Engineer: How does a small helical binder cover a surface where greasy side chains lie among charged ones? The target is 3-hydroxyisobutyryl-CoA hydrolase from Pentapetalae.

Target sequence: MKIVLLAALKKTVSICRLDVIDKCFSRRTVEEIISALEREAIQEPDEWISATLRALKKASPASLKISLRSIREGRFQEVGECLIREYRMVCHVLKGELSKDLVEGCRAVVIDKDRKPKWKPRRLEQVTDNMVDQYFKRMDEEELRDGRI

Starting binder: QSESEIEFLKEFLRKAFEAFKSGNIDFEKFVEPYLILASLILSFLSPDEELAKKALEEAKKFLKELN

Computed backbone of the complex, before any changes:
Amino acid sequence: MKIVLLAALKKTVSICRLDVIDKCFSRRTVEEIISALEREAIQEPDEWISATLRALKKASPASLKISLRSIREGRFQEVGECLIREYRMVCHVLKGELSKDLVEGCRAVVIDKDRKPKWKPRRLEQVTDNMVDQYFKRMDEEELRDGRI
Amino acid sequence: QSESEIEFLKEFLRKAFEAFKSGNIDFEKFVEPYLILASLILSFLSPDEELAKKALEEAKKFLKELN
């Protein structure tokens, strides 16, 4: 959710970096955010920018896009509405029918510990708006009760 | 096997939600288990080993406190 983007920002925050953050993270898509950060890294090399780019490029491409969508939709919502949207999104992630990236990430981090997750899709460009939309659909109540998450 | 860890996450979510519905956890305390779950999910998708360790510790602590 917002967590992947927040983790990328967690490393350090300073007043001069706020200008870079506003400039790059105000872009509409994940691809544009990365492109803006890459241009900034060339113009004004900075370890924070480099670390942020590495984190974004390591993360599951689908997870980046669903996180950005969730953040953008939450801007104009009350807490209760945000929690319902987040719960719905988390259920779809745990259910694993839309993507196996959670299972693969768990394998790479906790099980095999090879730190080389094989994301599917592998590239941001392969993650379509329709794929992202699926993570925000209402869940069937019977499906949730039966533990099919 | 990573599938057993995912089943742990699902069961964790179910237990937290049922405790909330039954009145054992008020709305404010439901936020804590949600944040723990979100941290676990993030740790796998980033990926981030140190976050995974910390989030798993918090999840175990939370389940212990439910009893």

Analyst: It has to bury nonpolar surface without stranding polar groups. Every structure and outcome here is computed, and none is measured.

Engineer: What does L9G do in the binder's first helix?

Analyst: The predicted effect is negative. Leu9 rests against target Leu94, whereas the glycine design has no reliable pose. Glycine probably costs both hydrophobic contact and helix stability.

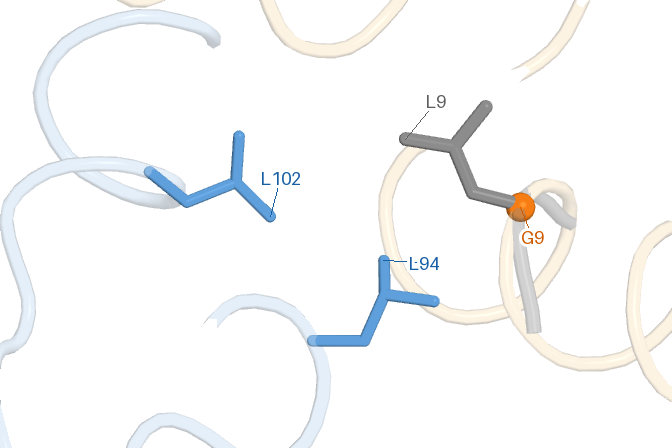
L9G near target Leu94 and Leu102, with the old side chain gray, the new one orange and target residues blue. These views use one predicted model apiece and draw its polar contacts as dashes; the discussion ignores those that don't recur across predictions.

Engineer: And L42Y, in the second helix?

Analyst: The predicted effect is neutral. Leu42 has no consistent partner, and although tyrosine reaches target Ile3, that contact brings no evident gain.

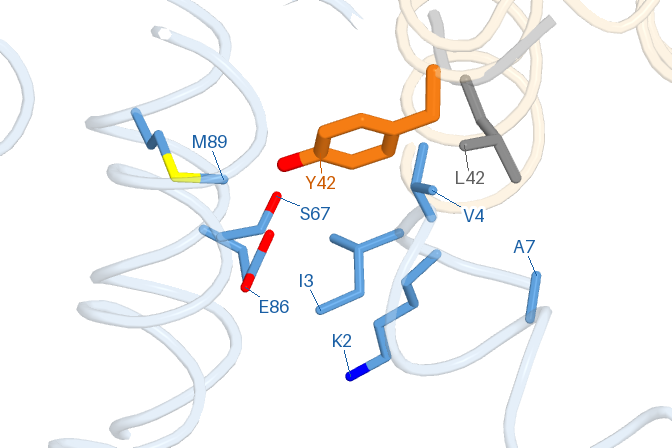
L42Y with target Ile3, Ser67, Glu86 and Met89.

Engineer: What about S43H next door?

Analyst: Strongly negative, in the prediction. Ser43 only grazes target Val109, yet histidine leaves no dependable pose. The ring may be too bulky there.

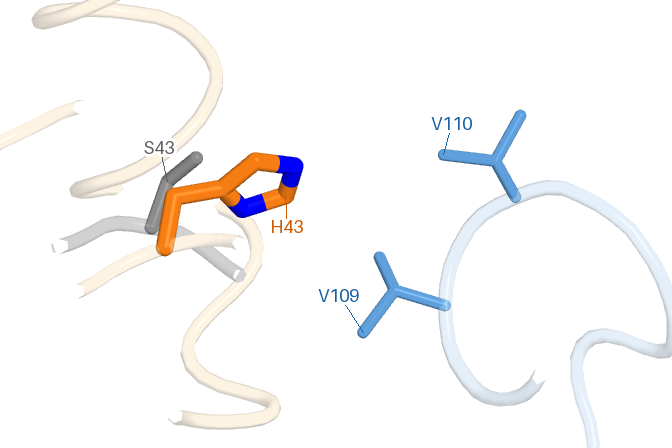
S43H beside target Val109 and Val110.

Engineer: How does Q1L+R14L fare?

Analyst: Its predicted effect is negative, and the pose becomes uncertain. Gln1 merely brushes target Ile111, but Arg14 hydrogen-bonds to the backbone of target Gly147. Leucine's side chain cannot do that, a plausible cause, though neither mutation is isolated.

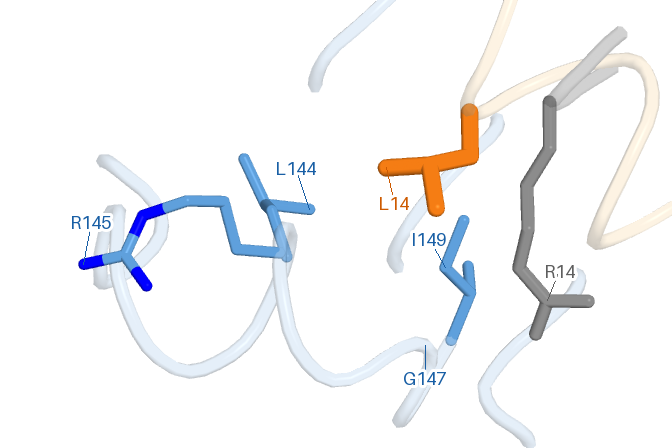
R14L, overlaid on the earlier pose, near target Arg145, Gly147 and Ile149.

Engineer: And S2T+L9E+I41E?

Analyst: A large negative effect is predicted, with no trustworthy pose. Ser2 originally bonds to the backbone of target Val103, while Leu9 and Ile41 share target Leu94. Burying glutamates there is probably costly, but the blame cannot be divided.

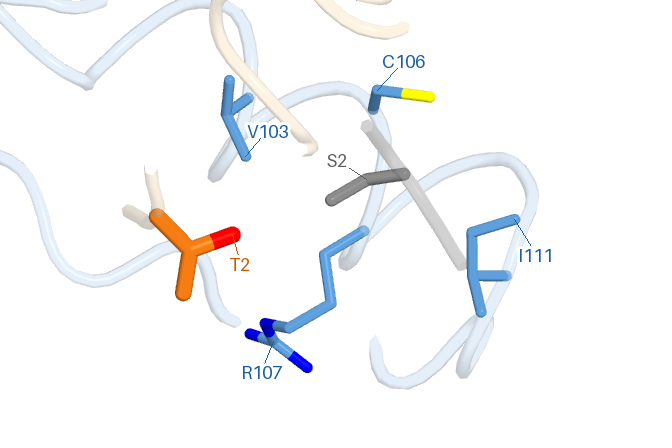
S2T, overlaid on the earlier pose, near target Val103, Cys106 and Arg107.

Engineer: What happens with A38K in the second helix?

Analyst: The predicted effect is positive, making this the running best. Ala38 has no lasting contact, whereas lysine forms a salt bridge with target Glu86, the likely source of the gain. Binder Phe17 and Phe27 also pick up target Tyr87 and Val79, respectively.

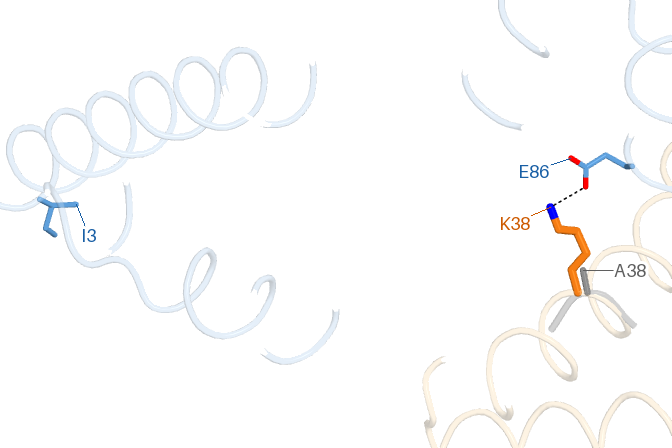
A38K with target Ile3 and Glu86.

Engineer: Suppose Y34K+L45Q goes on top of that.

Analyst: Then the predicted effect is negative. Lys34 replaces tyrosine's hydrogen bond to target Glu86 with a salt bridge and touches target Leu83. Gln45 keeps the backbone bond to target Ser60 and adds a bond to target Leu102, but loses side-chain contact with Ser60 and Asp101. The polar gains may not repay the lost ring and leucine.

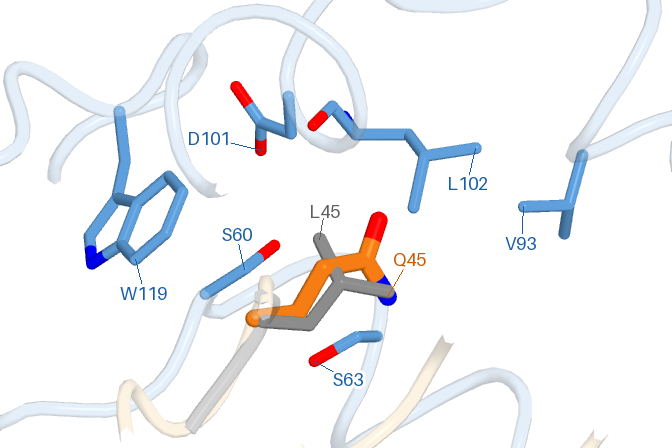
L45Q among target Ser60, Ser63, Asp101 and Leu102.

Engineer: What does S2A do at the start of the first helix?

Analyst: It has a positive predicted effect and joins the running best. Serine's hydrogen bonds to the backbone of target Val103 and Arg107 disappear, as does binder Phe17's contact with target Tyr87. Alanine nestles against target Val103, Cys106 and Arg107, and is perhaps easier to bury than a hydroxyl.

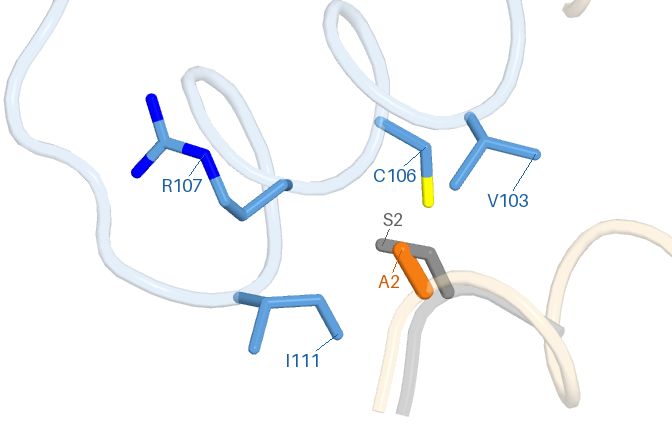
S2A against target Val103, Cys106 and Arg107.

Engineer: And A2S+S46G+P47I?

Analyst: The predicted effect is sharply negative, leaving no credible pose. Besides undoing Ala2, it replaces Ser46, whose backbone bonds to target Ala59, and Pro47, which contacts target Lys58, Val109 and Pro117. Earlier designs dock with Ser2, so I suspect a disturbed turn after the second helix.

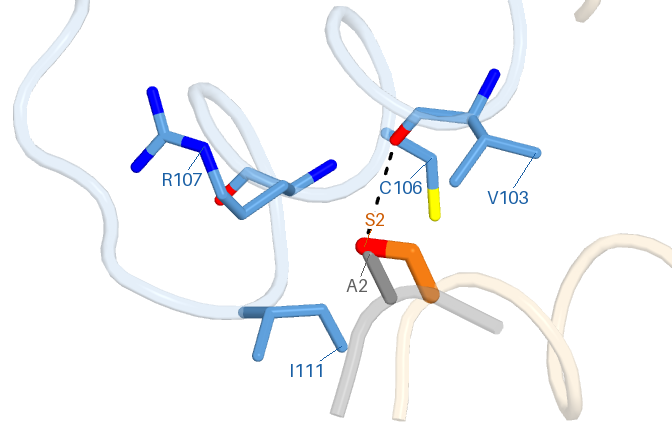
A2S near target Val103, Cys106 and Arg107.

Engineer: What about A52P in the third helix?

Analyst: Heavily negative, by the prediction. Both residues only skim target Val109, but despite new contacts elsewhere, binder Ser46 loses its bond to target Ala59, Ile41 leaves target Leu102, and Glu49 leaves Val109. Proline probably distorts the helix and shifts its neighbors.

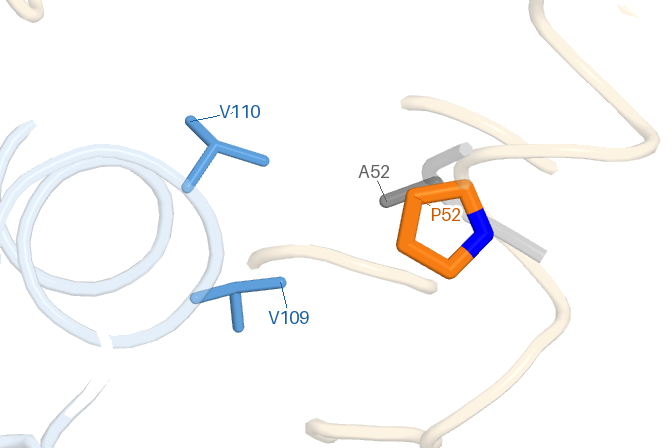
A52P beside target Val109 and Val110.

Engineer: How does I41G compare?

Analyst: Its predicted effect is large and negative. Ile41 sits against target Val90, Leu94 and Leu102, while glycine scarcely reaches Leu102. Other binder residues gain contacts, but presumably cannot make up for the cavity.

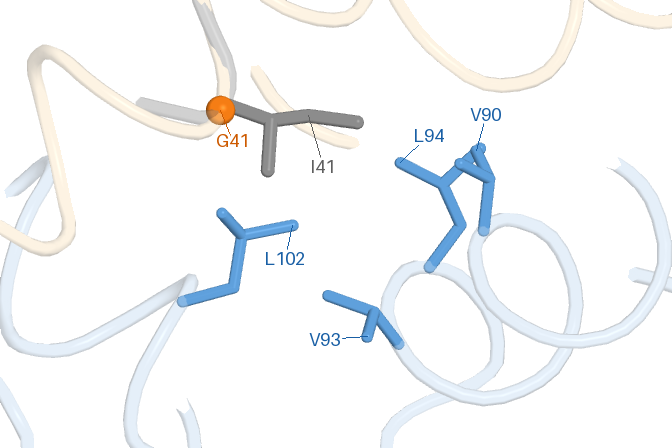
I41G facing target Val90, Val93, Leu94 and Leu102.

Engineer: And L37H, one helical turn back?

Analyst: The predicted effect is negative. Histidine touches target Val90 and Leu94 more than leucine does, but binder Tyr34 loses Val90 and Ile41 loses Leu94. The polar ring may crowd out better-suited partners.

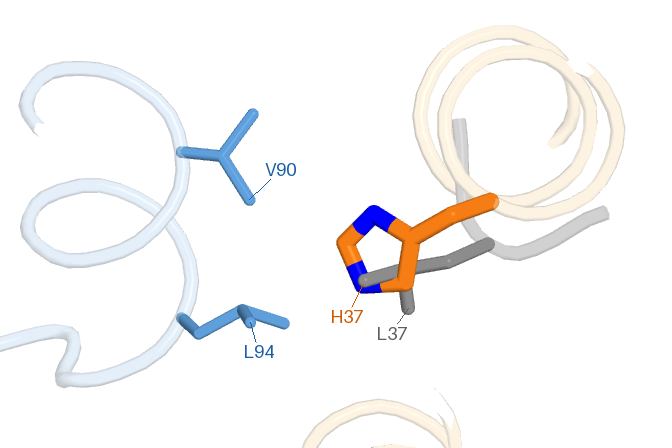
L37H with target Val90 and Leu94.

Engineer: What does Q1M do?

Analyst: Essentially no effect is predicted. Methionine, like glutamine, only brushes target Ile111, so the running best stands.

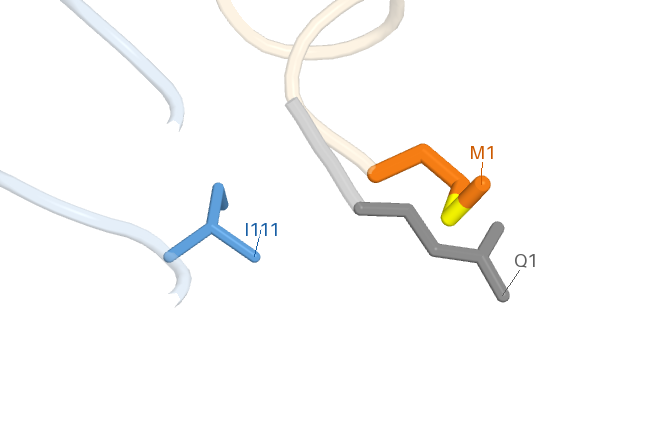
Q1M near target Ile111.

Engineer: How about F17L+L42F?

Analyst: The predicted effect is positive, and both carry forward. Position 17 trades target Ile149 for Tyr87, while Phe42 gains target Ile3 and Met89. Added hydrophobic contact may help, but tyrosine at 42 was neutral, and neither mutation is tested alone.

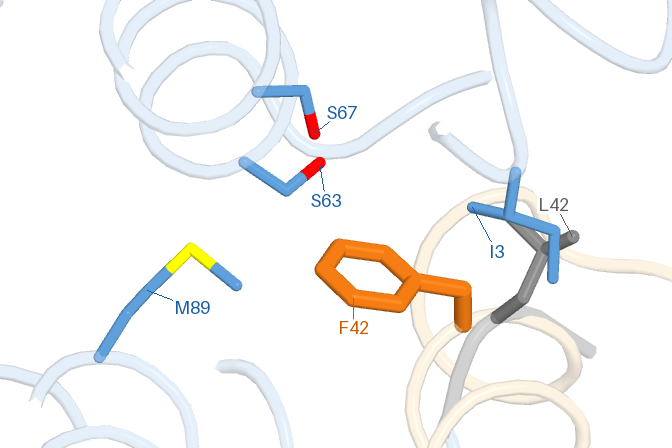
L42F with target Ile3, Ser63, Ser67 and Met89.

Engineer: And Q1S+I6V+Y34F?

Analyst: Together they have a positive predicted effect, giving a new running best. Ser1 still grazes target Ile111, and Val6 keeps target Leu102 and Val103. Phe34 gives up tyrosine's hydrogen bonds to target Glu86 but adds Leu83 and Tyr87 to its contacts with Glu86 and Val90. That broader nonpolar fit may explain the gain, though the credit is not separable.

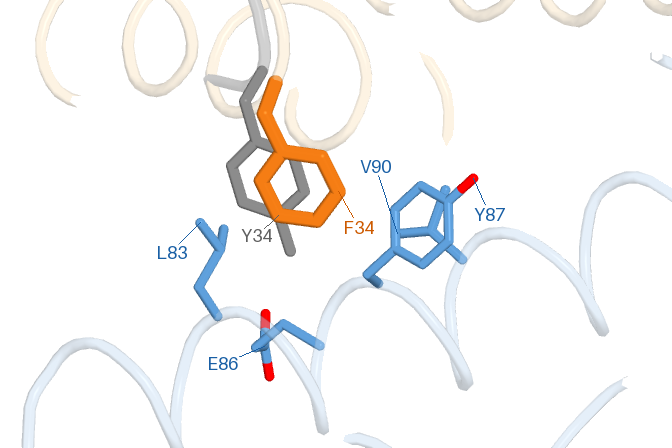
Y34F among target Leu83, Glu86, Tyr87 and Val90.

Engineer: What about K10L+F27Y+S46F?

Analyst: The prediction shows a negative effect. Leu10 keeps target Leu94 but loses lysine's bond to the backbone of target Ile149. Tyr27 touches target Leu83, as phenylalanine does. Phe46 contacts target Ala59, Ser63 and Leu64 but loses the backbone bond to Ala59. Either lost bond could matter.

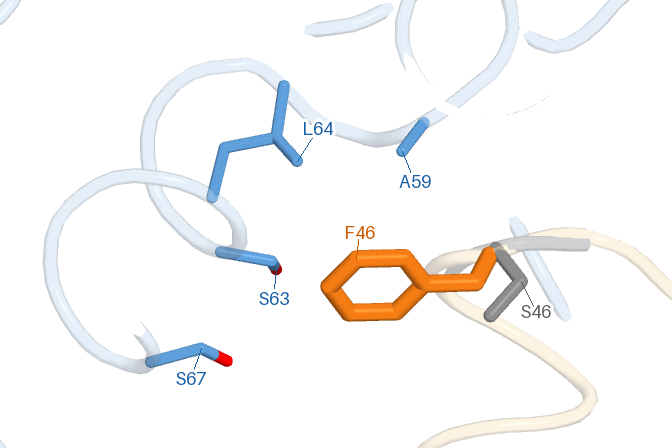
S46F near target Ala59, Ser63, Leu64 and Ser67.

Engineer: Which design is best overall?

Analyst: The one carrying Q1S+S2A+I6V+F17L+Y34F+A38K+L42F. Its modelled interface is confident, and the predicted effect relative to the start is strongly positive.

Final binder: SAESEVEFLKEFLRKALEAFKSGNIDFEKFVEPFLILKSLIFSFLSPDEELAKKALEEAKKFLKELN

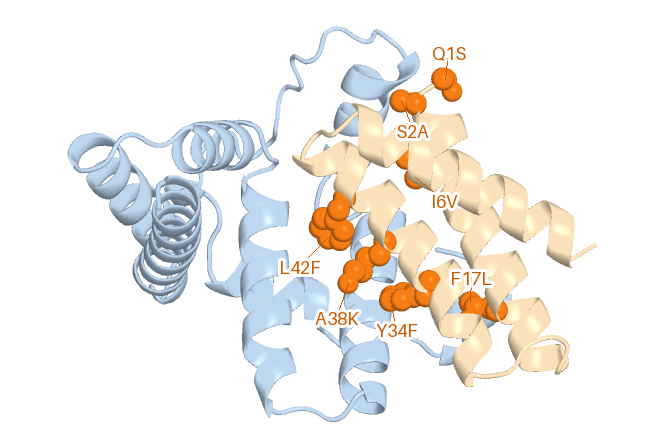
The final complex, with the target pale blue, the binder pale orange and the changed side chains as orange spheres.

Engineer: So what does this target want from a binder?

Analyst: The predictions favor a hydrophobic center, with binder Leu9, Leu37 and Ile41 covering target Val90, Leu94 and Leu102. They favor small Ala2 against target Val103 and Cys106, and Lys38 opposite target Glu86. Leu17, Phe34, Phe42 and Leu45 extend the nonpolar contact, though their individual worth is less certain. The best model also retains Lys10 and Arg14 bonded to the target's terminal backbone, and the Ser46 and Pro47 turn beside target Lys58 and Ala59.

The predictions disfavor glycine or polar residues in that center, histidine at binder position 43 and proline at 52. Extra contacts seem of little use when they displace well-fitted neighbors.